# Designing a nanobody against a LuxR-type helix-turn-helix protein

The target was an HTH luxR-type domain-containing protein from Alphaproteobacteria.

Target sequence: MECASTVRPPTHDESAGARIARLTPREREVLVGLVAGGTNTSIGQRLGISPRTVELHRAQVMNRMNASSLTELLQIALSAGMAQSASTARSKHPSG

Starting nanobody (VHH) sequence: QVKLQESGGGLVQPGGSLRLSCASSVPISRFNNMGWYRQAPGKQRELVAGIFNDGSTNYADSVKGRFTISRDDAKNTVFLQMNSLTTEDTAVYYCNARVYRNDVRSDYWGQGTQVTVSS

Backbone model:
């Protein structure tokens, strides 16, 4: 089964959290925006960068996380608990 | 049309070195990632080294400290310097380039260059 896939084998040995940890801070901010349903324009407005720059960061996020599509990227992010940050089941507040 | 052409493969003794080159027919700045993969007889193709368009790199554990990937945007070329070669490095080495467009990955592959490490 996996021998027929020469492009990219499944990589279940690398956790979603480990993949996210490889992102730069800017790439992580872009991923958070994507999980929230943002567009290149809306993410760019929040981060103070152009939509083209967001597009480049999206591609880098997908590549570092070894995702072949946006759907796969979001599935990886959600499995790592990114949805817990975007839609909290309880009011978890990082207050000092 | 994107064409990738590998060169620099060949026969080398254990402990030796080789430098692979991958020349692109288009500016390599157009790709999100370039890299080297290898396939030994009877094995699956595996990542050896990758280089992103921002210059950051990643390596398979089996080659860390021995192989170095680099790029020269002016020459539209990516290199793999391979030092301290062992027979386990014998494989066909493929150049790969990736483009993400509309959130879909496309890959371009070279034809491969044979590296044989034999005493």

The site centred on the target's helical residues L56, R58, A59, Q60, M62 and N63, the loop from N66 to S69, and the helical L70. Numbering is sequential along each chain and follows no antibody scheme.

All structures and binding outcomes here were predicted by computation, and none came from an assay. Each mutant was made from, and compared with, the best design so far, called the template. Changes were always in the binder.

## 1. D107G

D107, in CDR3, had no lasting contact with the target. For this binder, D107G was predicted to hinder binding. The mutant could not be placed reliably, so contacts did not explain the loss; glycine may have loosened the loop.

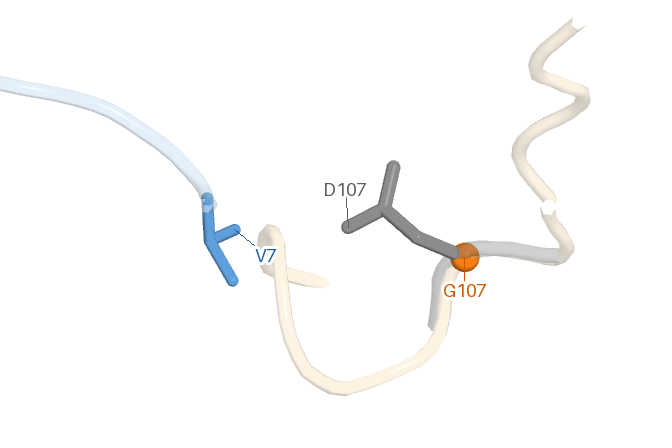
D107G laid onto the template's pose near target V7, with the old side chain gray, the new one orange and target residues blue. Throughout, dashed lines are the polar contacts of just the one model drawn; the description keeps to bonds found in a majority of the models.

## 2. R98N/D103W

In CDR3, R98 hydrogen-bonded to target N63, while D103 formed a salt bridge with target R58 and rested against L70. The model indicated impaired binding for R98N/D103W. No dependable pose emerged. Asparagine lacks arginine's reach and tryptophan lacks aspartate's charge, so either could have been responsible.

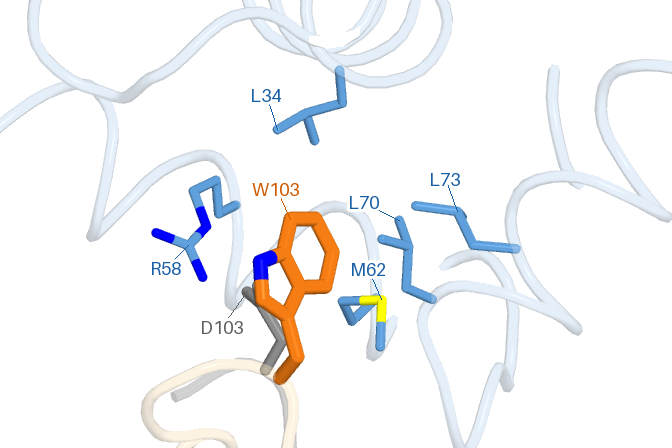
D103W with target L34, R58, M62, L70 and L73.

## 3. D54I

D54, in CDR2, formed a salt bridge with target R64. When D54I was introduced, the predicted complex was tighter, and this mutant became the template.

I54 only grazed target Q60. The pose shifted, binder F52 left target R64, and binder Y100 lost its hydrogen bond to the backbone of target A67. In the new pose, however, CDR3 hydrogen-bonded to target N66 and the L70 backbone. Giving up the salt bridge may have let the nanobody settle more favorably.

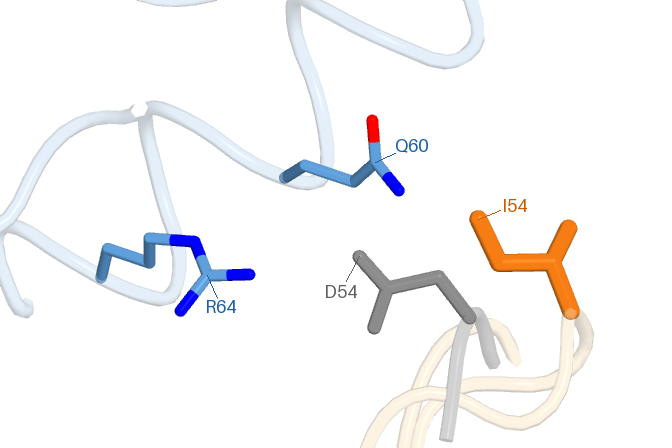
D54I with target Q60 and R64.

## 4. R98S/D103Y

R98 now hydrogen-bonded to target N63 and N66. D103 paired with target R58 and met L70 through both packing and a backbone hydrogen bond. R98S/D103Y greatly hindered predicted binding. The model found no convincing placement, plausibly because polar anchors had been removed, though neither change was tested alone.

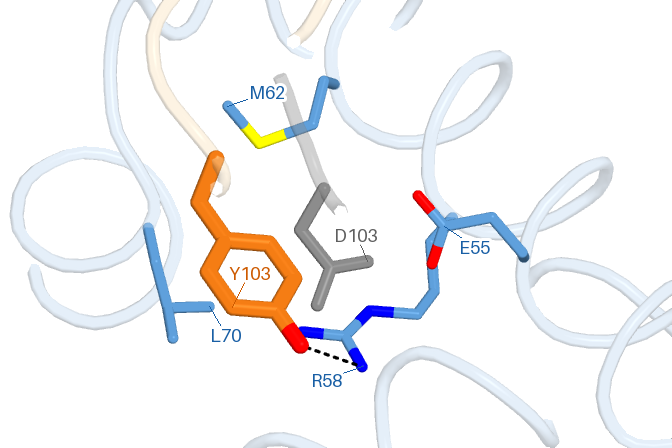
D103Y with target E55, R58, M62 and L70.

## 5. F52S/D103G

F52, in CDR2, lay against target Q60 and N63, and D103 held target R58 and L70. For F52S/D103G, the model reported impaired binding. In a shifted pose, S52 merely brushed Q60, and G103 kept only the backbone bond to L70. Both the lost ring packing and the lost salt bridge could have contributed.

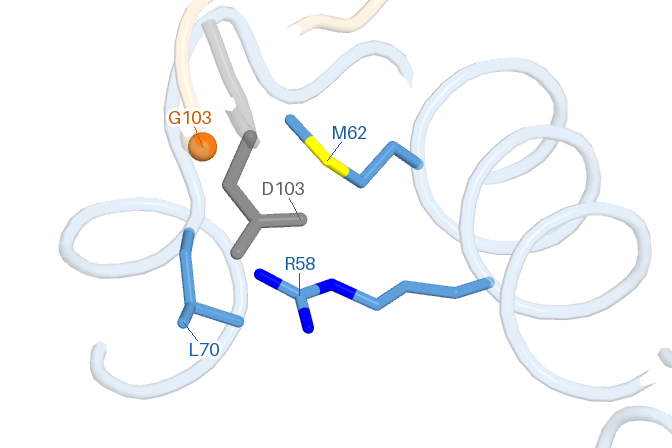
D103G with target R58, M62 and L70.

## 6. R105D

R105, in CDR3, hydrogen-bonded to target N66 and lay against S68, the two backbones also sharing a hydrogen bond. With R105D introduced, the computed complex was far weaker. Its geometry was uncertain. A short, acidic side chain probably could not replace arginine as a hydrogen-bond donor to the target loop.

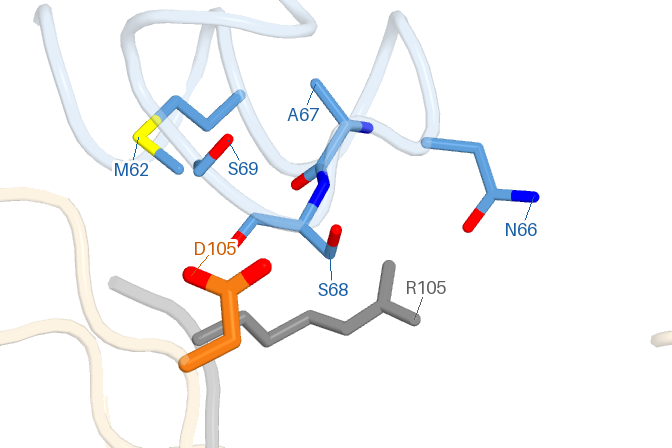
R105D laid onto the template's pose, with target M62 and N66 through S69.

## 7. S56V/D103K

S56, in CDR2, lightly touched target R64, while D103 engaged target R58 and L70. For this binder, S56V/D103K was predicted to hinder binding severely. No reliable arrangement was found. Lysine would likely repel R58, although a cost from valine could not be excluded.

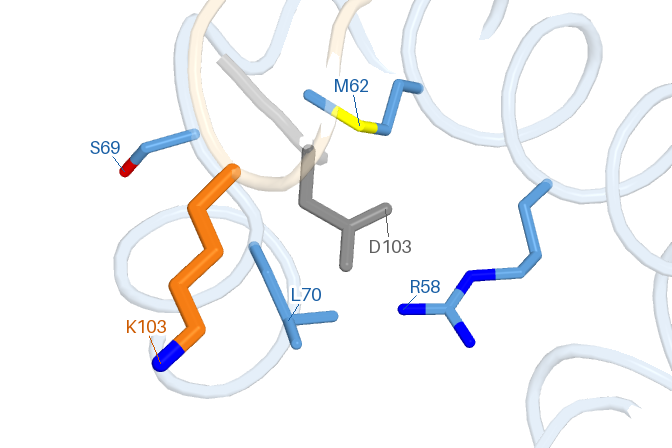
D103K laid onto the template's pose, with target R58, M62, S69 and L70.

## 8. I54D/V104G

I54 skimmed target Q60, and V104, in CDR3, skimmed target S68 and S69. Modelling I54D/V104G gave greatly impaired binding. The mutant had no trustworthy pose. Restoring aspartate undid an earlier gain, and glycine may also have made CDR3 too flexible between the contact residues D103 and R105.

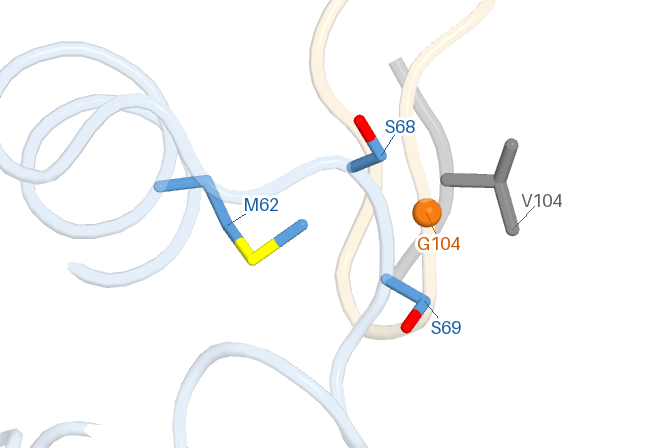
V104G with target M62, S68 and S69.

## 9. N33E

N33, in CDR1, sat against target N63. When N33E was introduced, the predicted complex was much weaker. The binder's position was left unresolved. A longer, charged side chain may have fitted poorly beside N63, which binder F52, R98 and Y100 already surrounded.

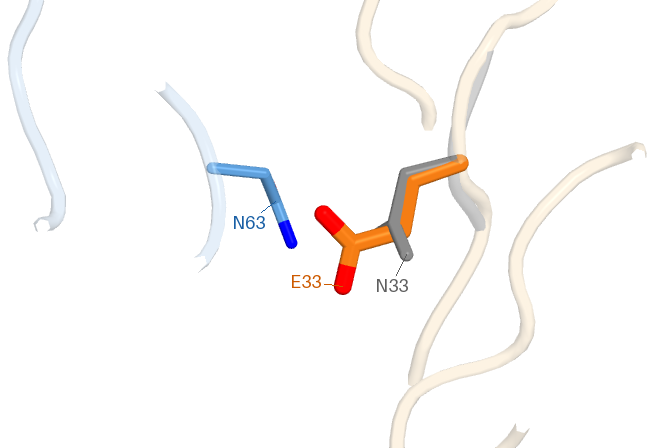
N33E laid onto the template's pose, with target N63.

## 10. F52V

The F52 ring covered target Q60 and N63. F52V hindered binding in the prediction. The pose moved, and V52 reached Q60 but not N63. Hydrophobicity alone seemed insufficient, since spanning this turn of helix apparently took a broader side chain.

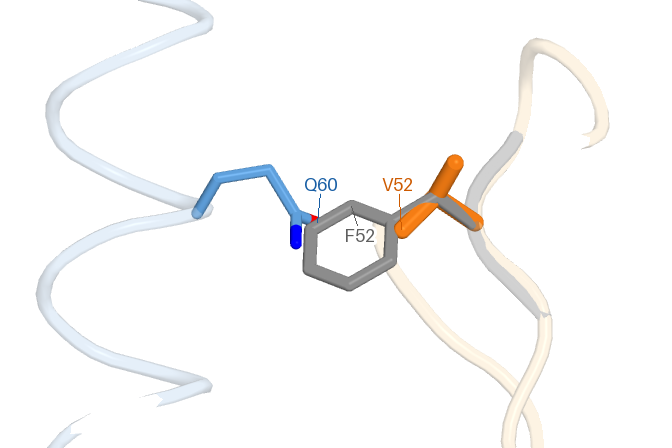
F52V with target Q60, the old binder laid onto the new pose.

## 11. D103L

D103 made its salt bridge to target R58 alongside its contacts with L70. The model's output for D103L was impaired binding. L103 kept the backbone bond and nestled against target R58, M62 and L70, while binder S56 gained a hydrogen bond to target R64. This single change suggested that the charge pair was worth more than the added packing.

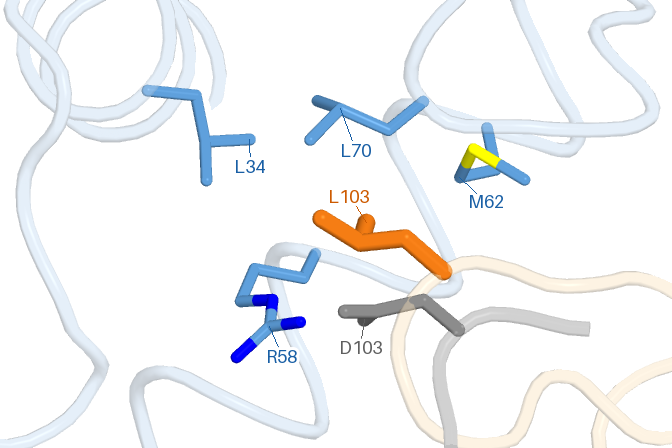
D103L with target L34, R58, M62 and L70.

## 12. D107E

D107 still made no persistent contact with the target. With D107E, the modelled complex was tighter, and the change joined D54I in the template.

E107 made no persistent contact either, but the pose shifted and binder F52 regained target R64. The contacts offered no direct explanation. Given the loss with glycine, an acidic side chain here may have supported the shape of CDR3, with glutamate's length fitting better.

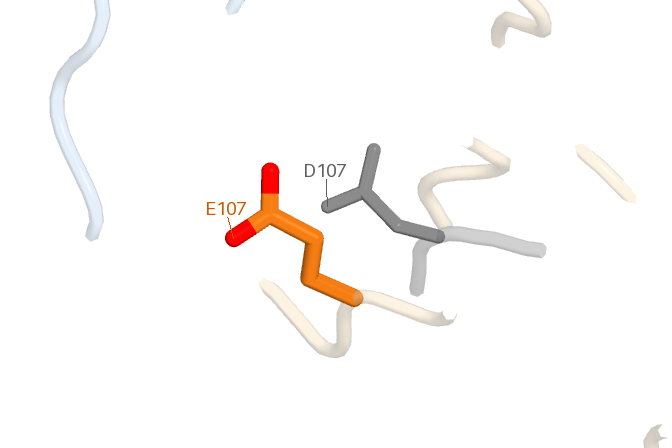
D107E, with no target residue close enough to draw.

## 13. F52W/V104Q

F52 now rested on target Q60, N63 and R64, and V104 just reached target S68. For this binder, F52W/V104Q was predicted to help binding, and both changes entered the template.

In a shifted pose, W52 covered target A59, Q60 and N63, while Q104 brushed target M62, S68 and S69. Binder I54 gained packing against target L56, whereas binder N32 and N33 left target A59 and N63, respectively. The larger ring may have seated CDR2 better along the helix, but its effect could not be separated from glutamine's.

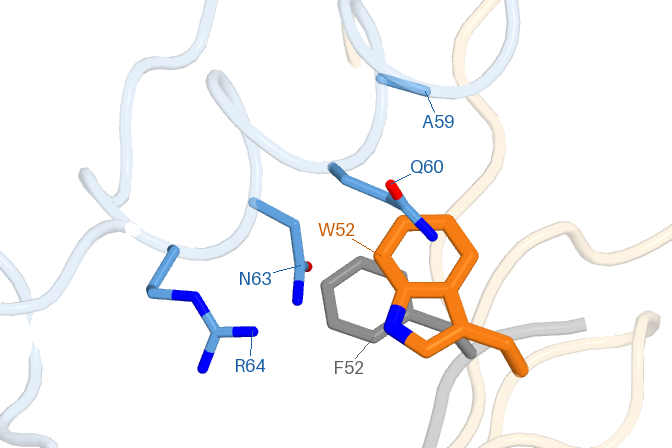
F52W with target A59, Q60, N63 and R64.

## 14. N58T/Y100H

Binder N58, in CDR2, had no stable target contact. Y100, in CDR3, lay across target A59, M62 and N63 and hydrogen-bonded to N63. The model returned severely impaired binding for N58T/Y100H. No credible pose resulted. Histidine's smaller, more polar ring probably suited this patch less well, though N58T could have acted indirectly.

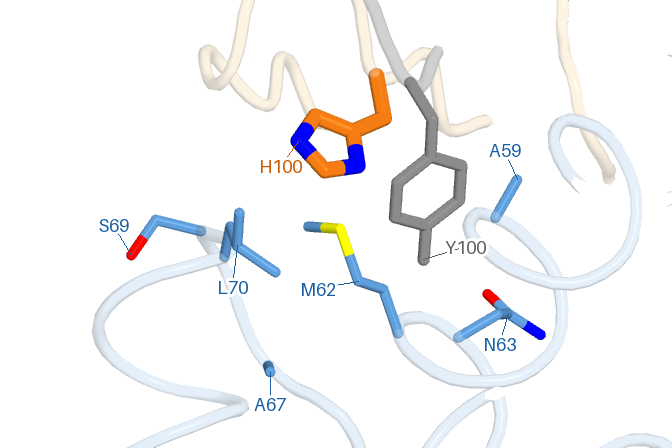
Y100H laid onto the template's pose, with target A59, M62, N63, A67, S69 and L70.

## 15. R105M

R105 still hydrogen-bonded to target N66 and held S68. When R105M was introduced, the predicted complex was weaker. The pose shifted, and M105 retained the packing and backbone bond at S68 but lost the bond to N66. Taken with R105D, this suggested that a long side chain preserved part of the interaction, while arginine's charged tip added to it.

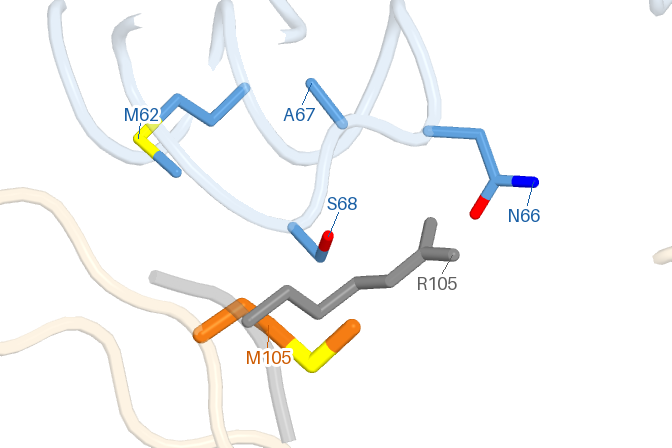
R105M with target M62, N66, A67 and S68.

## 16. Y100W

Y100 combined ring contacts to target A59, M62 and N63 with a hydrogen bond to N63. Y100W strongly hindered computed binding. W100 covered the same residues without that bond, the pose moved, and binder R98 lost its bond to target N66. The bulkier ring seemed to disturb the surrounding polar network.

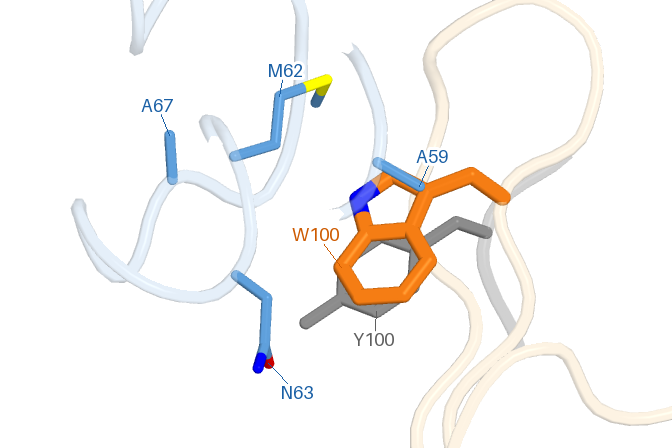
Y100W with target A59, M62, N63 and A67.

## 17. Y100T

The template retained Y100 against target A59, M62 and N63. For Y100T, the model indicated greatly impaired binding. The mutant could not be positioned with confidence. Threonine has a hydroxyl, but presumably lacked the reach and flat surface that tyrosine supplied.

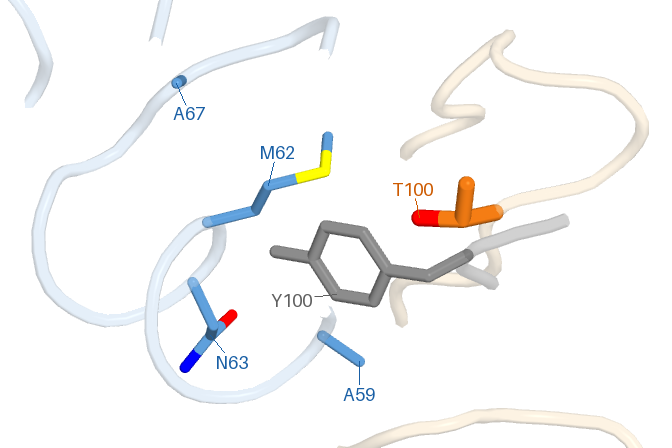
Y100T laid onto the template's pose, with target A59, M62, N63 and A67.

## The best design and what the target favored

The best design was mutant 13, carrying F52W/D54I/V104Q/D107E. Its predicted binding was far better than that of the starting nanobody, and its interface was modelled with moderate confidence.

Final sequence: QVKLQESGGGLVQPGGSLRLSCASSVPISRFNNMGWYRQAPGKQRELVAGIWNIGSTNYADSVKGRFTISRDDAKNTVFLQMNSLTTEDTAVYYCNARVYRNDQRSEYWGQGTQVTVSS

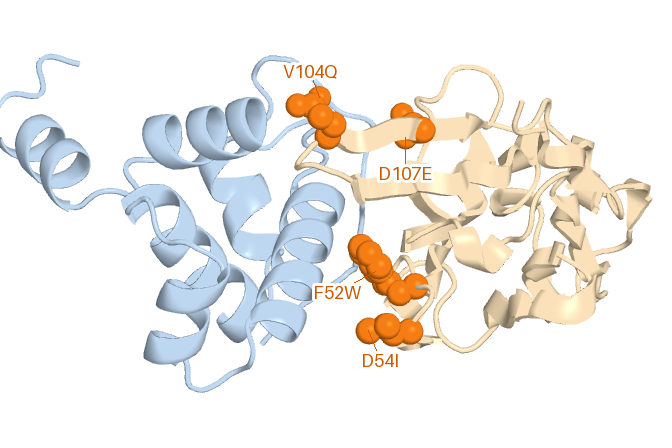
The whole final complex, with the target pale blue, the binder pale orange and side chains that differ from the start as orange spheres.

The predictions favored a CDR3 with specific polar contacts. Tyrosine at 100 covered target A59, M62 and N63 while hydrogen-bonding to N63. Aspartate at 103 paired with target R58 and held L70, and arginine at 105 engaged target N66 and S68. Arginine at 98 bridged target N63 and N66, though it was only ever changed together with D103.

In CDR2, they favored a broad aromatic ring at 52 against the target helix, and isoleucine over aspartate at 54, ultimately beside target L56. Glutamate at CDR3 position 107 appeared to help indirectly, while W52 and Q104 were supported only as a pair.

The predictions argued against shrinking binder position 52, replacing Y100 even with another aromatic, removing the charge at 103 or 105, and placing glutamate at 33. Glycine in CDR3 also appeared only in mutants with weaker predicted binding, although it was tested alone only at 107.